Q: What are the target and the starting design, and how do they sit together?

A: The target is the small subunit of acetolactate synthase from a Gemmatimonadota bacterium: MKHTLIALVEDRPGAINRVLGLLRGRGLGVRSIALGESETPGVKRATVLVDTDNVDQTMKQLNRLIEVLEVTDVTNLEYVVRETALVKIHAPEPRFDEIRTVAEGFGAKIIGSSPQSVVVEMTDTPDRLVEMIERAKVLGACETMRSGSLAMALGAPTRREQPAAEDNGRPWWSQADGVS

The starting design is a three-helix minibinder: GRERRRRALYAAQDALYEALENYSLEEGARLEAEYNARVDDIWQIEDPDEFRRQLAAYRRAVEGLR

This is the structural model for those sequences.
């Protein structure tokens, strides 16, 4: 069963190595990890995709690490997800117009080319990226690089950003945009 | 509370990394792994008196690396 986890990790010496080492092992079902800077200096945010029948075990193991501040399973919440792919399509120039047509149909961009190849960039949901990549494989041999997913819950604030409830009577989440 | 404990362990970790500056890459990596595993174990301790005892022992062990 697929789960999308969001983890906040303080970027102390060795912390990322220990988080990645944990996620790599022990049958936790990790499919991908995207890790980057959060809005808080010294804190990283990770989106972790797991395919497991026991997500509670995965979350428990992450929470054992001192640098892990919070782990949230957003799978059954409202959330948004985006991933970027770069796809290099090896094809002769007469197919360039066909490649451009496919890219435009997916909202993707051609960002580079050579006499024998075109590089397409796309940012969308993982399912849309897979569709585009499969279509591109019909046009030529492909090299792909996928970033992993970035996910963000739309609902309740993170524990580090929850404002005091007494401020003017409207919580910050009541003004958020809907799901995209 | 729990955040005060976290910061105390972070200070002990900082001392560890200072002590390891004079070690080889291989020996330093081995000690880092061992000592950070101890930090995670101490982090799990709920009893305040046991936490303080284990943190004090950890600090002494780190000082012995200097």
């Amino acid at each position: 069963m697929k789960h999308t986890l969001i983890a906040l990790v303080e970027d102390r010496p060795g912390a990322i190595n220990r988080v990645l080492g944990l996620l790599r092992g022990r049958g936790l079902g990790v499919r991908s990890i995207a890790l980057g800077e959060s809005e808080t200096p010294g804190v990283k945010r990770a989106t972790v995709l797991v395919d497991t029948d026991n997500v509670d075990q995965t979350m428990k193991q992450l929470n054992r690490l001192i640098e892990v501040l919070e782990v949230t399973d957003v799978t059954n919440l409202e959330y948004v997800v985006r991933e970027t792919a770069l796809v290099k399509i090896h094809a002769p120039e007469p197919r360039f117009d066909e490649i451009r047509t496919v890219a435009e149909g997916f909202g993707a961009k051609i960002i580079g080319s050579s006499p024998q190849s075109v590089v397409v960039e796309m940012t969308d949901t993982p399912d849309r990226l897979v569709e585009m990549i499969e279509r591109a494989k019909v046009l030529g041999a492909c090299e792909t690089m996928r970033s992993g997913s970035l996910a963000m819950a739309l609902g309740a604030p993170t524990r580090r950003e929850q404002p005091a409830a007494e401020d003017n009577g409207r919580p910050w989440w009541s003004q958020a945009d809907g799901v995209s | 509370g729990r955040e005060r404990r976290r910061r105390a362990l972070y200070a002990a970790q900082d001392a560890l990394y200072e002590a390891l500056e004079n070690y080889s890459l291989e020996e330093g990596a081995r000690l880092e792994a061992e000592y950070n595993a101890r930090v995670d174990d101490i982090w799990q301790i709920e009893d305040p008196d046991e936490f303080r005892r284990q943190l004090a022992a950890y600090r002494r062990a780190v000082e012995g690396l200097r």

All structures and binding effects here come from computation, not measurement. The starting design has no reliably predicted placement on the target. Each variant is compared with the parent, the best design so far.

Q: What does R6F+Y10Q do in the binder's first helix?

A: It is predicted to be harmful. One aromatic ring is added and another removed, but neither design docks convincingly, so contacts cannot explain the loss.

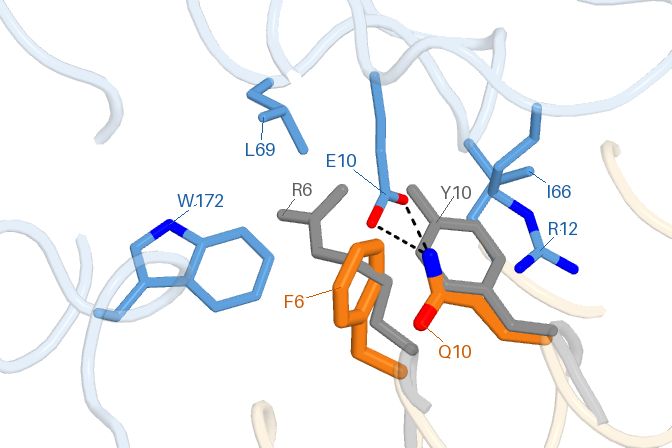
R6F+Y10Q near target E10, R12, I66, L69 and W172, with old side chains gray, new ones orange and target residues blue. Here and below, any dashes link polar atoms that lie close in one sampled model; the text goes by what most predictions agree on, which may be fewer bonds.

Q: And Y10M+Y17W, in the same helix?

A: This pair is also predicted to be harmful. The tyrosines give way to a flexible, greasy chain and a larger ring, and the placement stays uncertain.

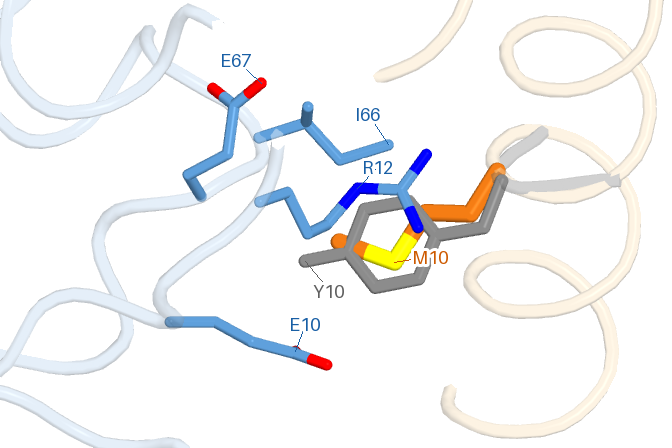
Y10M beside target E10, R12, I66 and E67.

Q: What about R6V+W43I?

A: The prediction is harmful. Valine and isoleucine branch close to the backbone, which helices generally tolerate less well, but no dependable pose confirms that explanation.

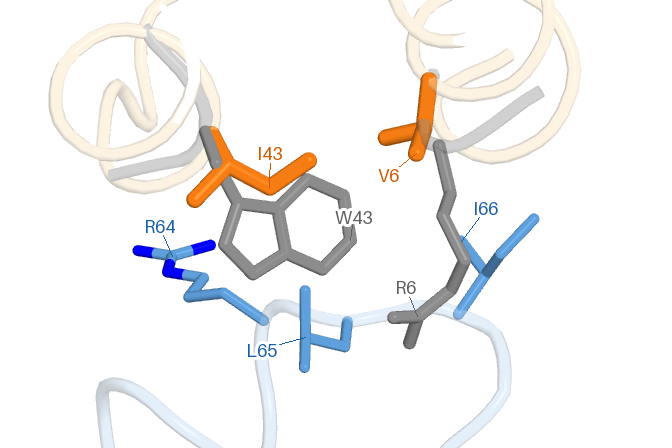
R6V+W43I near target R64, L65 and I66.

Q: How does D40F+W43L fare?

A: It is predicted to be harmful. The second helix trades an acid for a ring and a ring for leucine, without settling on the target.

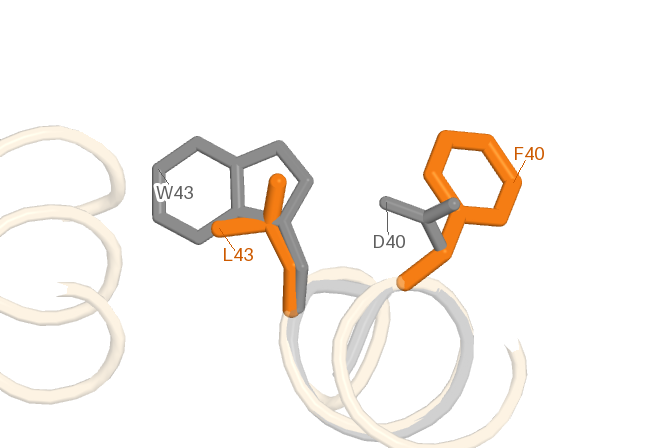
D40F+W43L, with no target residue close enough to draw.

Q: And Y10V+Q44E?

A: Harm is again the prediction. The first helix loses an aromatic side chain and the second gains a negative charge, with no trustworthy contacts to interpret.

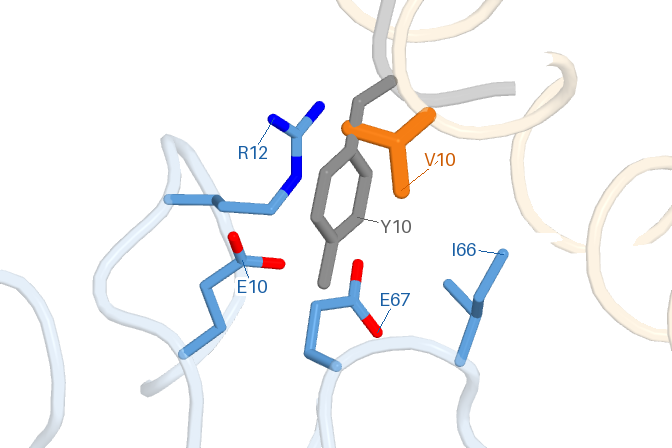
Y10V near target E10, R12, I66 and E67.

Q: What happens with Q13E+Y17W?

A: Adding this acid and larger ring to the first helix is predicted to be harmful. The docking remains unresolved, so the starting design is still the parent.

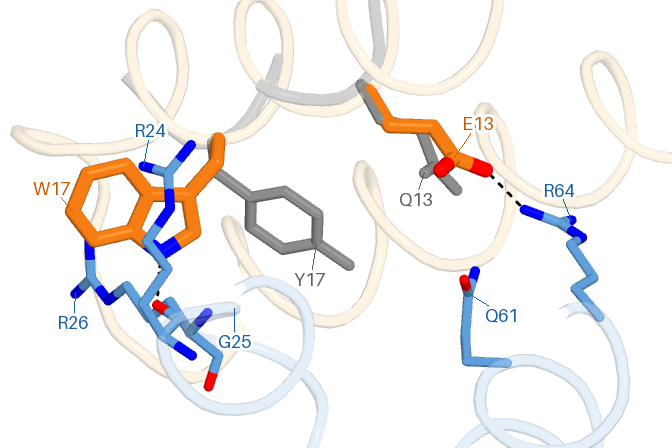
Q13E+Y17W near target R24, G25, R26, Q61 and R64.

Q: What does E3W+E32Q do?

A: It is predicted to be helpful, and a credible pose appears. W3, early in the first helix, rests against target E161, Q162 and P163, with a backbone hydrogen bond to E161. Q32, in the second helix, makes no lasting contact. A broad ring may suit this acidic stretch better than glutamate, though both mutations remove negative charge and neither is tested alone. This becomes the parent.

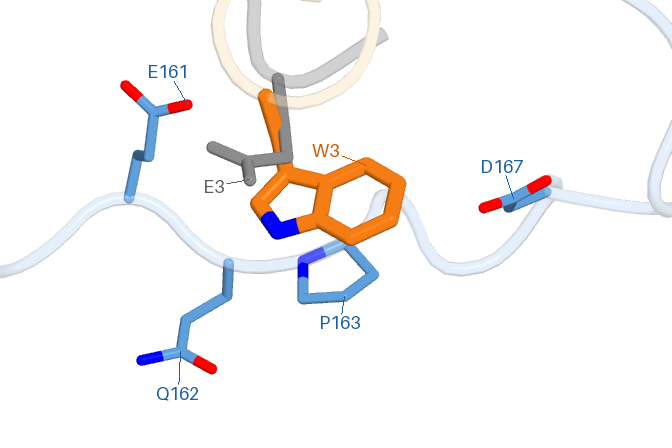
E3W beside target E161, Q162, P163 and D167.

Q: How about R4S+R5A, next door?

A: It is predicted to be harmless, with no real gain. Binder R4 forms salt bridges with target E166 and D167, whereas S4 hydrogen-bonds to D167 and touches P171. Unlike R5, A5 packs against target W172. Binder P48 also meets that ring, while A8 and F51 meet target W173. The new packing may simply offset the lost charge pairs. The parent stays.

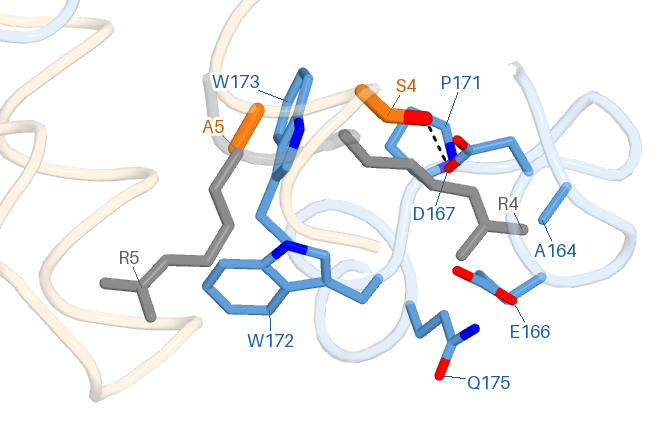
R4S+R5A near target E166, D167, P171, W172 and W173.

Q: What comes of R2E+Y10R?

A: This is predicted to be very harmful, and the pose is no longer reliable. In the parent, binder R2 only grazes target E161. Binder Y10 lies against target E10, R12, I66 and E67, hydrogen-bonding to E10 and, through backbone, to R12. Losing that well-connected ring is a plausible cause, though the charge reversal at position 2 could contribute.

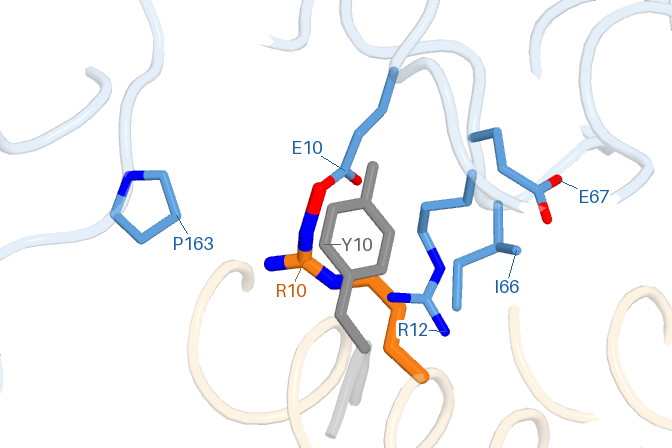
Y10R among target E10, R12, I66, E67 and P163.

Q: And L9F+R52L?

A: The predicted effect is strongly harmful, with no dependable docking left. Binder L9 packs against target I66, where a rigid phenyl ring may fit poorly. R52, in the third helix, has no steady target contact, but replacing it could affect the binder's own fold.

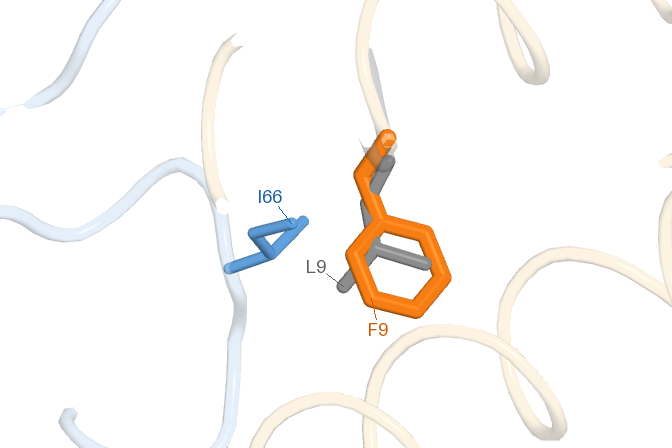
L9F beside target I66.

Q: What does V39L+W43M do in the second helix?

A: It is predicted to be very helpful. Both positions pack against target I66 before and after, so longer leucine and flexible methionine may together fit it more snugly.

Elsewhere, binder Y10 gains a hydrogen bond to the I66 backbone and loses one to target E10, while binder N36 reaches target R18. Binder R6 leaves I66, and Q44 loses its bond to the backbone of target R64. Both mutations carry forward into the new parent.

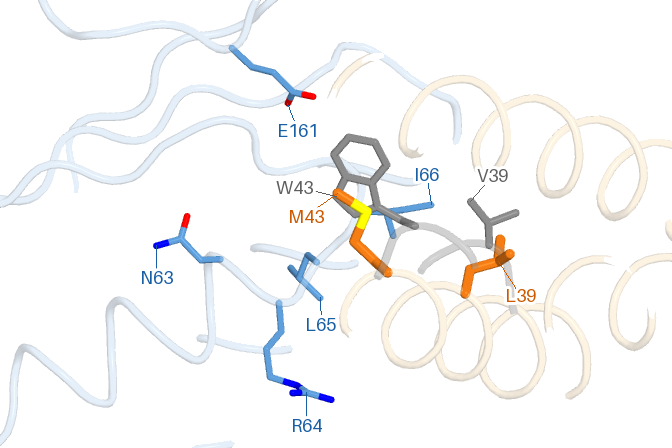
V39L+W43M near target N63, R64, L65, I66 and E161.

Q: What about Y10W+R60A?

A: The pair is predicted to be helpful. Binder W10 keeps the tyrosine's packing against target E10, R12 and I66 and its backbone-mediated hydrogen bonds with R12 and I66, but exchanges E67 for L69. The larger ring may cover this partly hydrophobic patch better. Position 60, in the third helix, makes no steady contact either way, though its effect is not isolated.

The pose also shifts. Binder R6 now meets target I66 and W172, and Q13 meets I66, while R2 leaves target E161 and W3 leaves Q162 and P163. This variant becomes the parent.

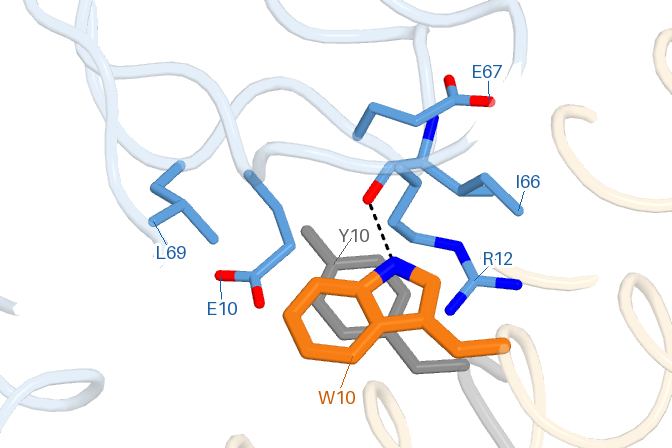
Y10W among target E10, R12, I66, E67 and L69.

Q: How does A15V+A61S fare?

A: It is predicted to be harmful. Neither position, in the first and third helices, holds a target contact before or after. Yet the binder shifts: R6 trades target I66 and W172 for L69, and R2 loses W172. The effect is presumably indirect, perhaps because alanine supports helices better than either replacement.

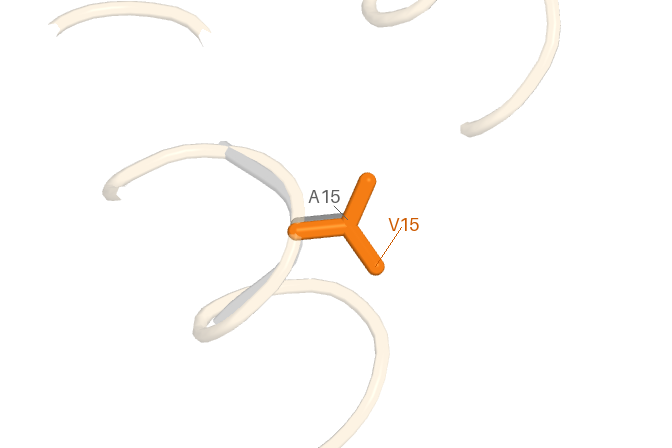
A15V, with no target residue close enough to draw.

Q: And Q13M+D40G?

A: This is predicted to be severely harmful, and the placement becomes uncertain. In the parent, binder Q13 hydrogen-bonds to target R12 and E67 and packs against I66. Binder D40, despite the like charge of nearby target E67, forms a salt bridge with R18, bonds to the I66 backbone and touches R64 and L65. Methionine and glycine cannot reproduce this polar network, and glycine may also loosen the second helix. Their separate costs are unknown.

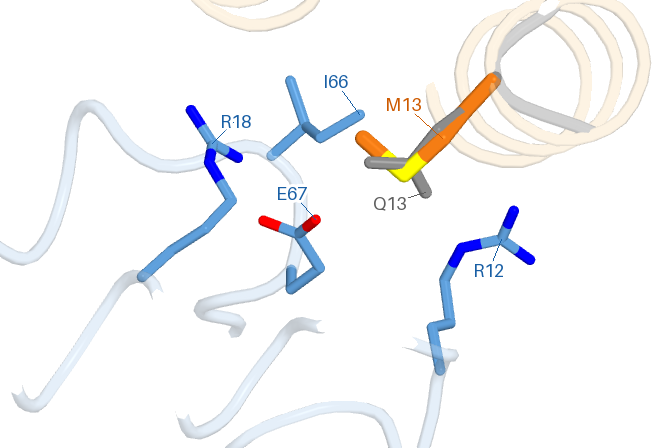
Q13M near target R12, R18, I66 and E67.

Q: What does A19V+N22P do?

A: It is predicted to be harmless, leaving things about the same. Position 19 in the first helix and position 22 in the following loop lack steady target contacts before and after, which may explain the tolerance. The parent is kept.

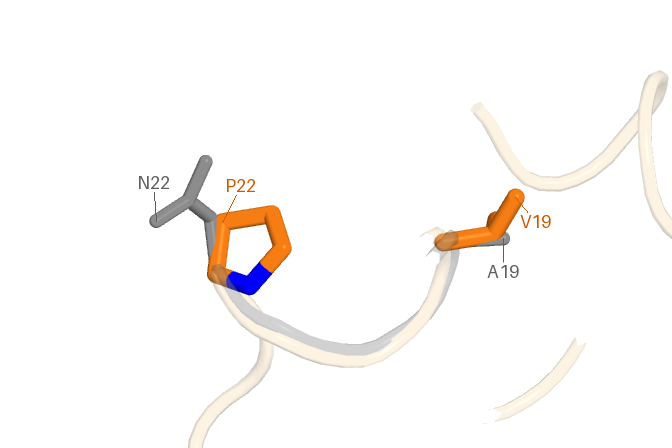
A19V+N22P, with no target residue close enough to draw.

Q: Which design is best overall?

A: It carries E3W+Y10W+E32Q+V39L+W43M+R60A, has a confidently modelled interface and is predicted to bind far better than the start: GRWRRRRALWAAQDALYEALENYSLEEGARLQAEYNARLDDIMQIEDPDEFRRQLAAYRAAVEGLR

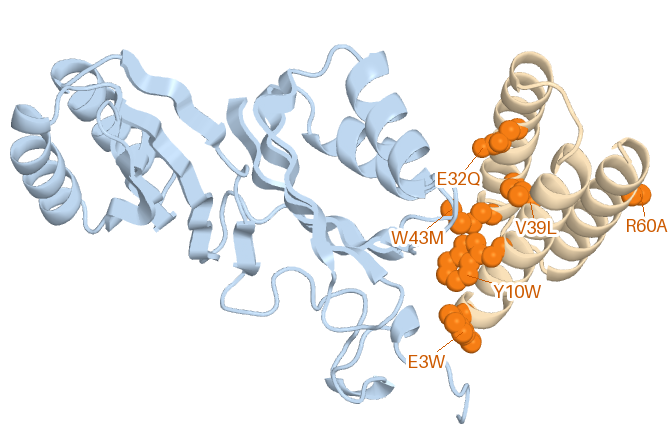
The final complex, with the target pale blue, the binder pale orange and the mutated side chains as orange spheres.

Q: What does this target want from a binder?

A: The predictions favor two helices closing around target I66, with aliphatic side chains at binder L9, L39 and M43. They favor a large aromatic at position 10, against target E10, R12, I66 and L69. Another, W3, ends up against target W172, W173 and A176, while binder Y17 covers target P13.

Polar partners surround this core. Binder R6 bonds to the backbone of target I66 and V68, and Q13 to R12 and E67. Binder acids D14, D40 and D41 pair with target R12, R18 and R64, respectively.

The predictions argue against non-aromatic residues at binder position 10, phenylalanine at 9, stripping the polar groups from 13 and 40, and replacing the helical alanines at 15 and 61. Because every mutation comes in a pair, these preferences are inferences about individual positions.